# Nanobody substitutions against a Deinococcus XRE family regulator

The target is a DNA-binding XRE family transcriptional regulator from Deinococcus.

Target sequence: MDNHIRRLRTARQWTQADLAAELDVSRQTVNALETGKYDPSLPLAFRIARLFGRTIEEIFTDPDRPRESTAPAPPVKEPGYDHQTRVATALNELDILRELGEQGWELSGVELGELSFRRAASLPDAPPRWLYQRLSGALSVGQRNELLQQGWTPVDGSPGAVHYFKRPLP

Starting nanobody, numbered sequentially along the chain: QVQLVETGGGLVQPGGSLRLSCTASGFTSNNGYMTWYRQAPGKQRELVAVIDVGTGETNYTDSVRGRFTISRDNTKNMVYLQMNSLKPEDTAVYYCNVGLPYSWGQGTQVTVSS

Here is the predicted structure of the unmutated complex.
Amino acid sequence: MDNHIRRLRTARQWTQADLAAELDVSRQTVNALETGKYDPSLPLAFRIARLFGRTIEEIFTDPDRPRESTAPAPPVKEPGYDHQTRVATALNELDILRELGEQGWELSGVELGELSFRRAASLPDAPPRWLYQRLSGALSVGQRNELLQQGWTPVDGSPGAVHYFKRPLP
Amino acid sequence: QVQLVETGGGLVQPGGSLRLSCTASGFTSNNGYMTWYRQAPGKQRELVAVIDVGTGETNYTDSVRGRFTISRDNTKNMVYLQMNSLKPEDTAVYYCNVGLPYSWGQGTQVTVSS
Repeated sequence: MDNHIRRLRTARQWTQADLAAELDVSRQTVNALETGKYDPSLPLAFRIARLFGRTIEEIFTDPDRPRESTAPAPPVKEPGYDHQTRVATALNELDILRELGEQGWELSGVELGELSFRRAASLPDAPPRWLYQRLSGALSVGQRNELLQQGWTPVDGSPGAVHYFKRPLP
Repeated sequence: QVQLVETGGGLVQPGGSLRLSCTASGFTSNNGYMTWYRQAPGKQRELVAVIDVGTGETNYTDSVRGRFTISRDNTKNMVYLQMNSLKPEDTAVYYCNVGLPYSWGQGTQVTVSS
């Protein structure tokens, strides 16, 4: 089950052992939780939520629903980010994705042939770069799960039978 | 890691034809694009033709439309470029790719000269 436990733990500068002690579970359990390989019991999910001062829904993603795409595309550009939009065709889309990903532009949305990108306005010395995949046609649950396990994240707003995925460049 | 091998290039007279082939190895099946690019001396590499593996749809840059045909072997990760009515401006090293073009093979030289 996808979740934000690692992010919340590291923001408090806790080790996995620290979190395990707070939850009264083993460190292996914390690692399995953080990697999404273990679904907590409902009582454990409530303890995690209370510990971080968040709701269960803020911490855990429902595995039976796609990422919540019914939230409108962010109606306001996120503070601290630059944005750009490019019109994509079959002839330029690959070069746009490769070029902008190399320059640190994260694909944040796709709508009606337009690719929307964002990038931190204050770039670090070694800014993250992005890899992309574009797939079309039927995408089986197994194919999707394999991409997620390899670290690929689906991009919201993908039209019809076209699927975009992104991954930070290692 | 994907390894790309282009073959079929050569010297041809204007108006002639060539068929290029691309063998991709180490490639996991995907439903993305298969492509041909070319790079003439002193110029940037440019996309020439694309086929969408999932839908079968093709597209071409304007300078080759109607003369070049991209196709794919339905059972393999192989892609072909049939080049007809060749012109001197088609002289270039031709490269294939699968998915996003993050790496390149050696390419195959096409020279159109009378």

All structures and effects described here come from computational prediction rather than measurement.

## CDR3 and its neighbors

The first mutant changes the binder's Y to W at position 102 and is predicted to diminish binding sharply. In the starting design, the initial baseline, Y102 rests against target R98 and L131 and hydrogen-bonds to the backbone of target Y132. The mutant cannot be placed reliably on the target. Tryptophan is bulkier and lacks the hydroxyl, and either difference could matter.

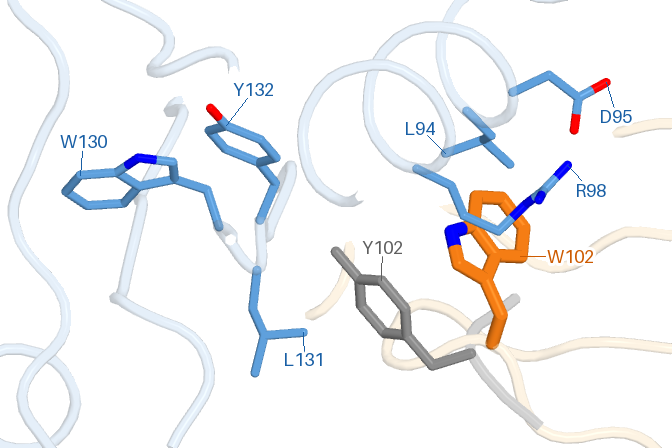
Y to W at position 102 is laid onto the baseline pose near target R98, L131 and Y132, with the old side chain gray, the new one orange and target residues blue. Here and below, any dashes link polar atoms that lie close in one sampled model; the text counts only contacts that most of the models share.

Combining N to G at position 31 with Y to W at position 102 is also predicted to diminish binding greatly. Binder N31, in CDR1, touches target L135 and hydrogen-bonds to target S136 and A138. No dependable complex emerges, and because the tryptophan is already damaging alone, the glycine's effect is unknown.

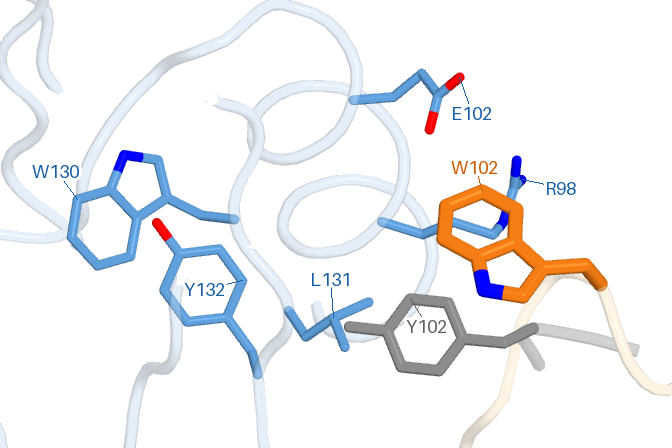
Y to W at position 102 in the double mutant is overlaid on the baseline pose beside target R98, E102 and Y132.

A steep loss of binding is predicted for G to D at position 99 with Y to R at position 102. Binder G99 only grazes target L94, and the mutant's placement is uncertain. Aspartate may put a charge too near that leucine, while arginine replaces an aromatic ring with a charge that target R98 could repel.

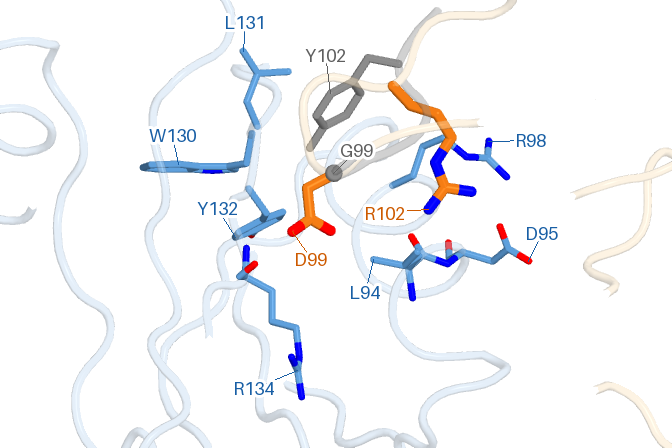
G to D at position 99 and Y to R at position 102 are laid onto the baseline pose near target L94, R98 and Y132.

T to S at position 35 is predicted to diminish binding strongly, so the starting design remains the baseline. Binder T35 makes only marginal contact with target L94, which does not explain why losing a methyl group leaves no reliable binding mode.

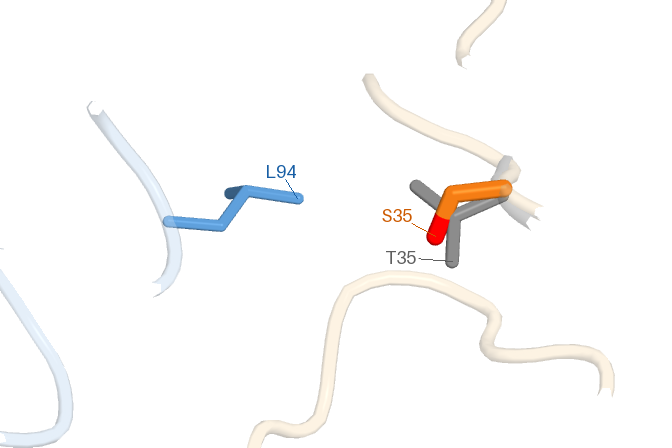
T to S at position 35 is overlaid on the baseline pose next to target L94.

## CDR1 and CDR3 along the target's strand and helix

Together, G to D at position 32 and P to N at position 101 are predicted to boost binding. Where binder G32 merely skims target R134 and L135, D32 forms a salt bridge with target R134 and lies against S136. Binder P101 packs against target R98, whereas N101 hydrogen-bonds to it through the backbone. Binder framework residues also gain contacts: Y37 with target D95 and R98, and W104 with target R98. Charge pairing and fuller engagement of the helix plausibly help, although neither substitution is isolated. Both enter the baseline.

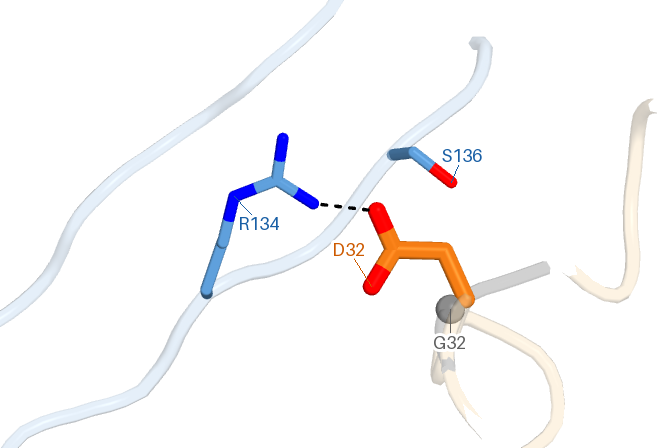
G to D at position 32 is shown with target R134 and S136, the old binder laid onto the new pose.

N to Y at position 30 is predicted to boost binding as well. The asparagine contacts only target L135. Tyrosine extends that packing to target L139 and Q143, hydrogen-bonds to Q143 and pairs its backbone with that of target S136. The larger ring probably covers this partly hydrophobic surface better. Y30 is carried forward.

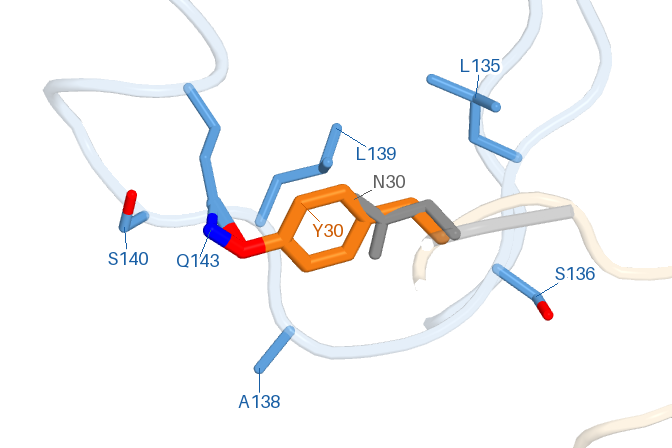
N to Y at position 30 appears with target L135, S136, L139 and Q143.

With N to F at position 31 and L to A at position 100, predicted binding diminishes greatly. Either residue at binder position 31 makes only glancing contact. Binder L100 nestles among target L94, L97, R98, Y132 and Q133, while A100 retains only Y132. Binder Y102 also trades its hydrogen bond to the target Y132 backbone for bonds to the backbones of target E102 and W130. Lost packing or a poorly accommodated phenylalanine could be responsible, and the pair is discarded.

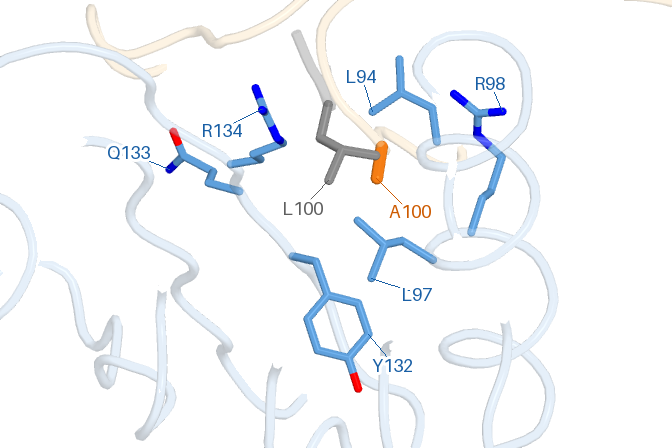
L to A at position 100 is shown among target L94, L97, R98, Y132 and Q133.

Y to F at position 102 is predicted to diminish binding severely. The ring remains, but the hydroxyl is gone and the complex can no longer be modelled with confidence. This suggests that hydrogen bonding to the target backbone is central to tyrosine's role, consistent with the tryptophan and arginine mutants.

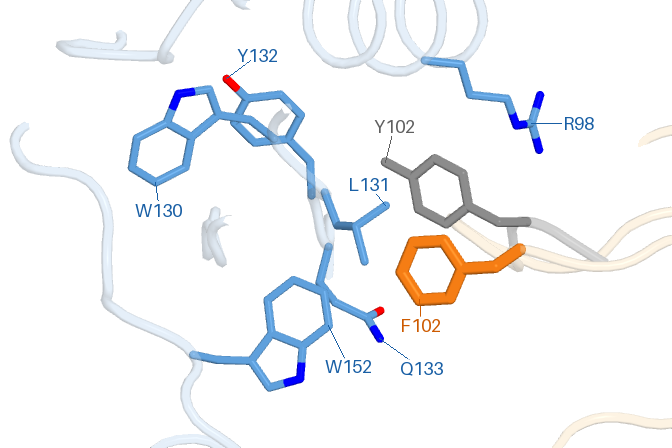
Y to F at position 102 is laid onto the baseline pose near target R98, W130, L131 and Y132.

Y to R at position 33 with G to N at position 99 leaves predicted binding essentially unchanged. Binder R33 preserves the tyrosine's packing against target A90, L94 and R134 and adds a salt bridge to target E93, but a hydrogen bond to R134 gives way to a close approach of like charges. Binder N99 loses the glycine's backbone hydrogen bond to target R98. Gains and losses may cancel, and the baseline stands.

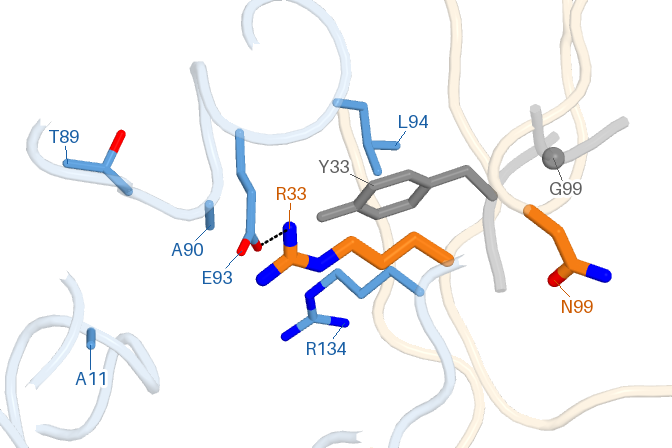
The mutant with Y to R at position 33 and G to N at position 99 is shown near target A90, E93, L94 and R134.

Binding is predicted to diminish when Y to S at position 30 accompanies N to R at position 59. Binder S30 holds no lasting contact, giving up the tyrosine's reach to target L135, L139 and Q143. Binder R59 touches target A90 and L91, as the asparagine does. The contacts thus point toward position 30, without excluding a cost from the arginine.

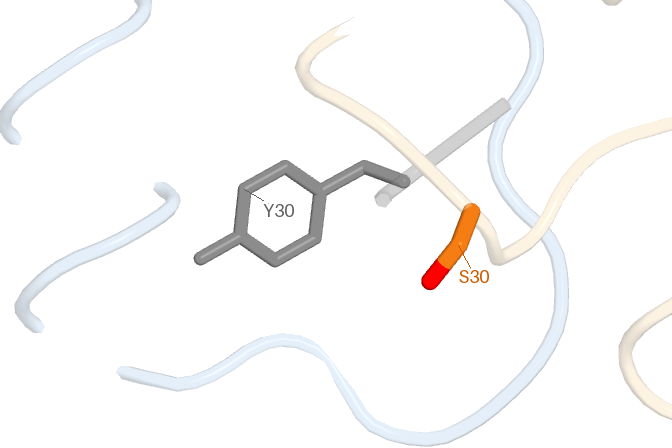
Y to S at position 30 is shown with the old binder laid onto the new pose and no target residue close enough to draw.

D to F at position 32 plus Y to F at position 33 is predicted to diminish binding markedly. In the baseline, both positions engage target R134, D32 by a salt bridge and Y33 by a hydrogen bond. Phenylalanine side chains can supply neither, which may be why the mutant finds no convincing orientation.

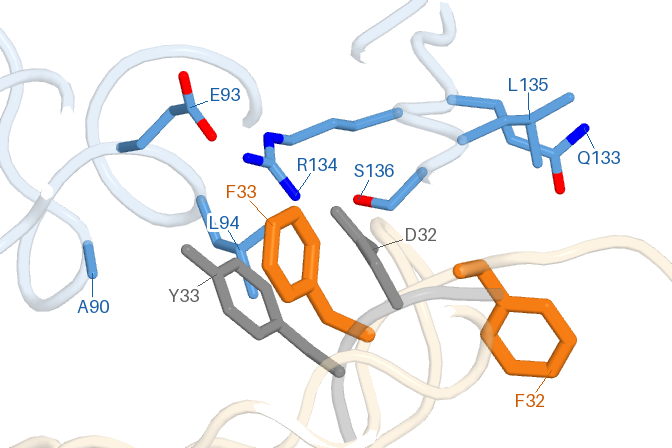
D to F at position 32 and Y to F at position 33 appear with target A90, L94, R134 and S136.

## Positions around target E93, L94 and R98

For N to F at position 97, the prediction is greatly diminished binding. The ring packs against target R98, which the asparagine hardly reaches, but binder N101 loses its backbone hydrogen bond to that residue. Binder D32 also loses its salt bridge to target R134, although binder D52 gains one. The added bulk appears to disturb the wider interface.

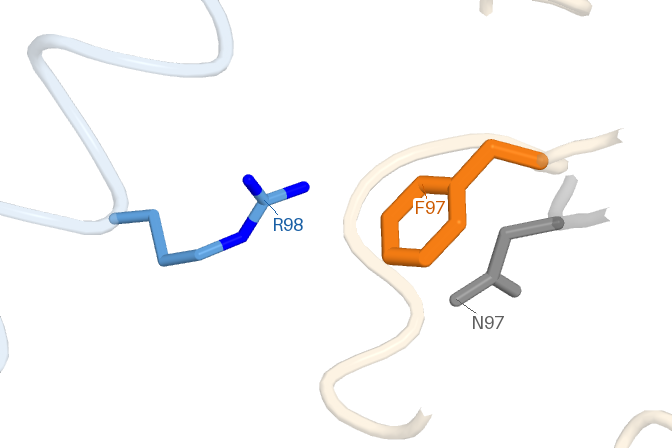
N to F at position 97 is shown beside target R98.

G to H at position 99 is predicted to diminish binding, and the baseline is retained. The glycine's backbone hydrogen bond to target R98 disappears, leaving histidine only brushing target L94, R98 and Q133. Asparagine here loses the same bond, so a side chain may hinder the required backbone geometry.

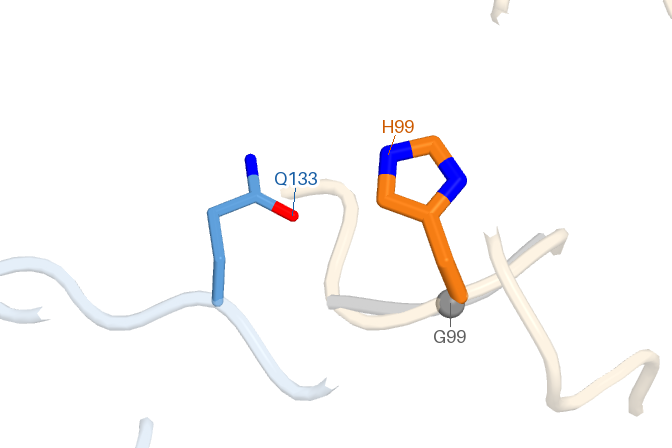
G to H at position 99 appears near target Q133, with the old binder laid onto the new pose.

Pairing Y to R at position 33 with L to A at position 100 is predicted to boost binding, and both substitutions join the baseline. Binder R33 gains a salt bridge to target E93 while staying against target L94 and the like-charged R134. Binder A100 keeps only light contacts in place of the leucine's packing. Elsewhere, binder T28 gains a hydrogen bond to target Q150, and binder D32 exchanges its salt bridge with target R134 for a hydrogen bond to that residue's backbone. Neither substitution brings a gain in its earlier pairing, so the benefit seems to depend on context. Perhaps the smaller alanine lets CDR1 settle differently when arginine is present.

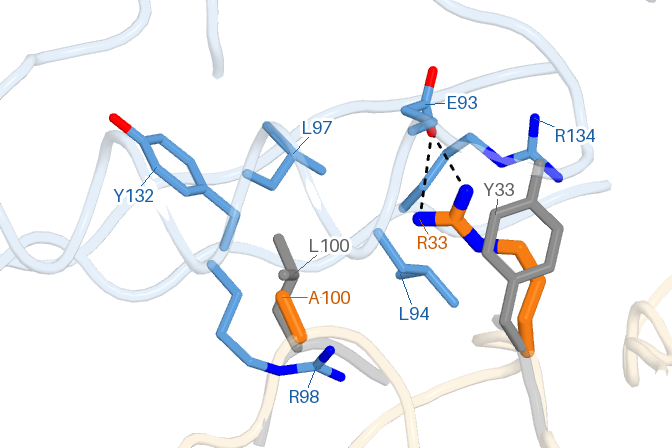
Y to R at position 33 and L to A at position 100 are shown with target E93, L94, Y132 and R134, the old binder laid onto the new pose.

R to K at position 33 with A to L at position 100 is predicted to diminish binding sharply. Lysine keeps the salt bridge to target E93 and leucine recovers its packing, but the new hydrogen bonds from binder T28 and D32 vanish. The local contacts do not explain so large a loss, which may reflect the shift in CDR1. Neither substitution is kept.

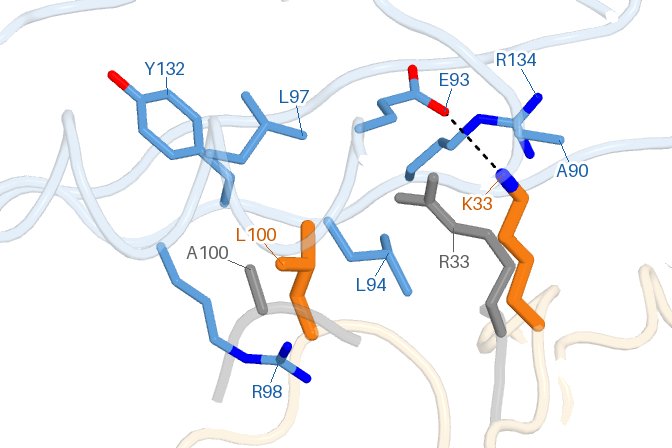
R to K at position 33 and A to L at position 100 appear among target E93, L94, L97, R98 and R134.

## The interface as a whole

The best design carries N to Y at position 30, G to D at position 32, Y to R at position 33, L to A at position 100 and P to N at position 101. Together these are predicted to boost binding greatly over the start, with a confidently modelled interface.

Final sequence: QVQLVETGGGLVQPGGSLRLSCTASGFTSYNDRMTWYRQAPGKQRELVAVIDVGTGETNYTDSVRGRFTISRDNTKNMVYLQMNSLKPEDTAVYYCNVGANYSWGQGTQVTVSS

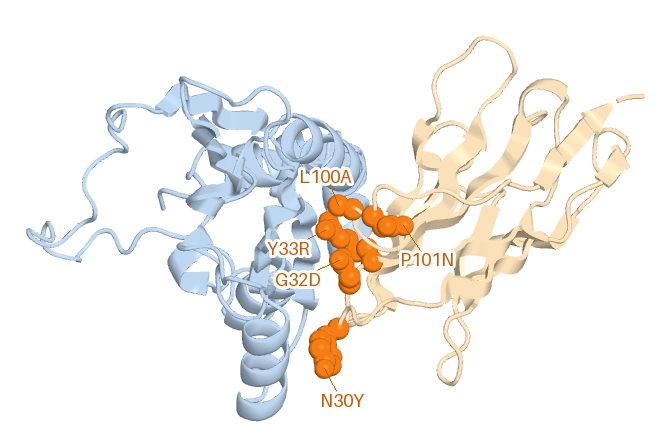
The final complex shows the target in pale blue and the binder in pale orange, with side chains that differ from the start as orange spheres.

The predictions favor a binder that engages both the target helix bearing E93 to R98 and the strand from R129 to S136. In CDR1, they favor a large aromatic residue with a polar tip at position 30, where tyrosine ultimately lies against target L135, Q143 and L147 and hydrogen-bonds to E146. Aspartates at binder positions 32 and 52 suit target R134, with D52 providing the final salt bridge. Arginine at position 33, facing target E93, is favored in combination with a small alanine at position 100.

In CDR3, the predictions favor tyrosine at position 102, finally bonded to the backbones of target E102 and W130. Target R98 is held by the backbones of binder G99 and N101, along with binder framework residues Y37 and W104. The predictions argue against removing the hydroxyl at binder position 102, adding rings at 97 or 99, trimming T35 to serine, making both 32 and 33 nonpolar, or pairing lysine at 33 with leucine at 100.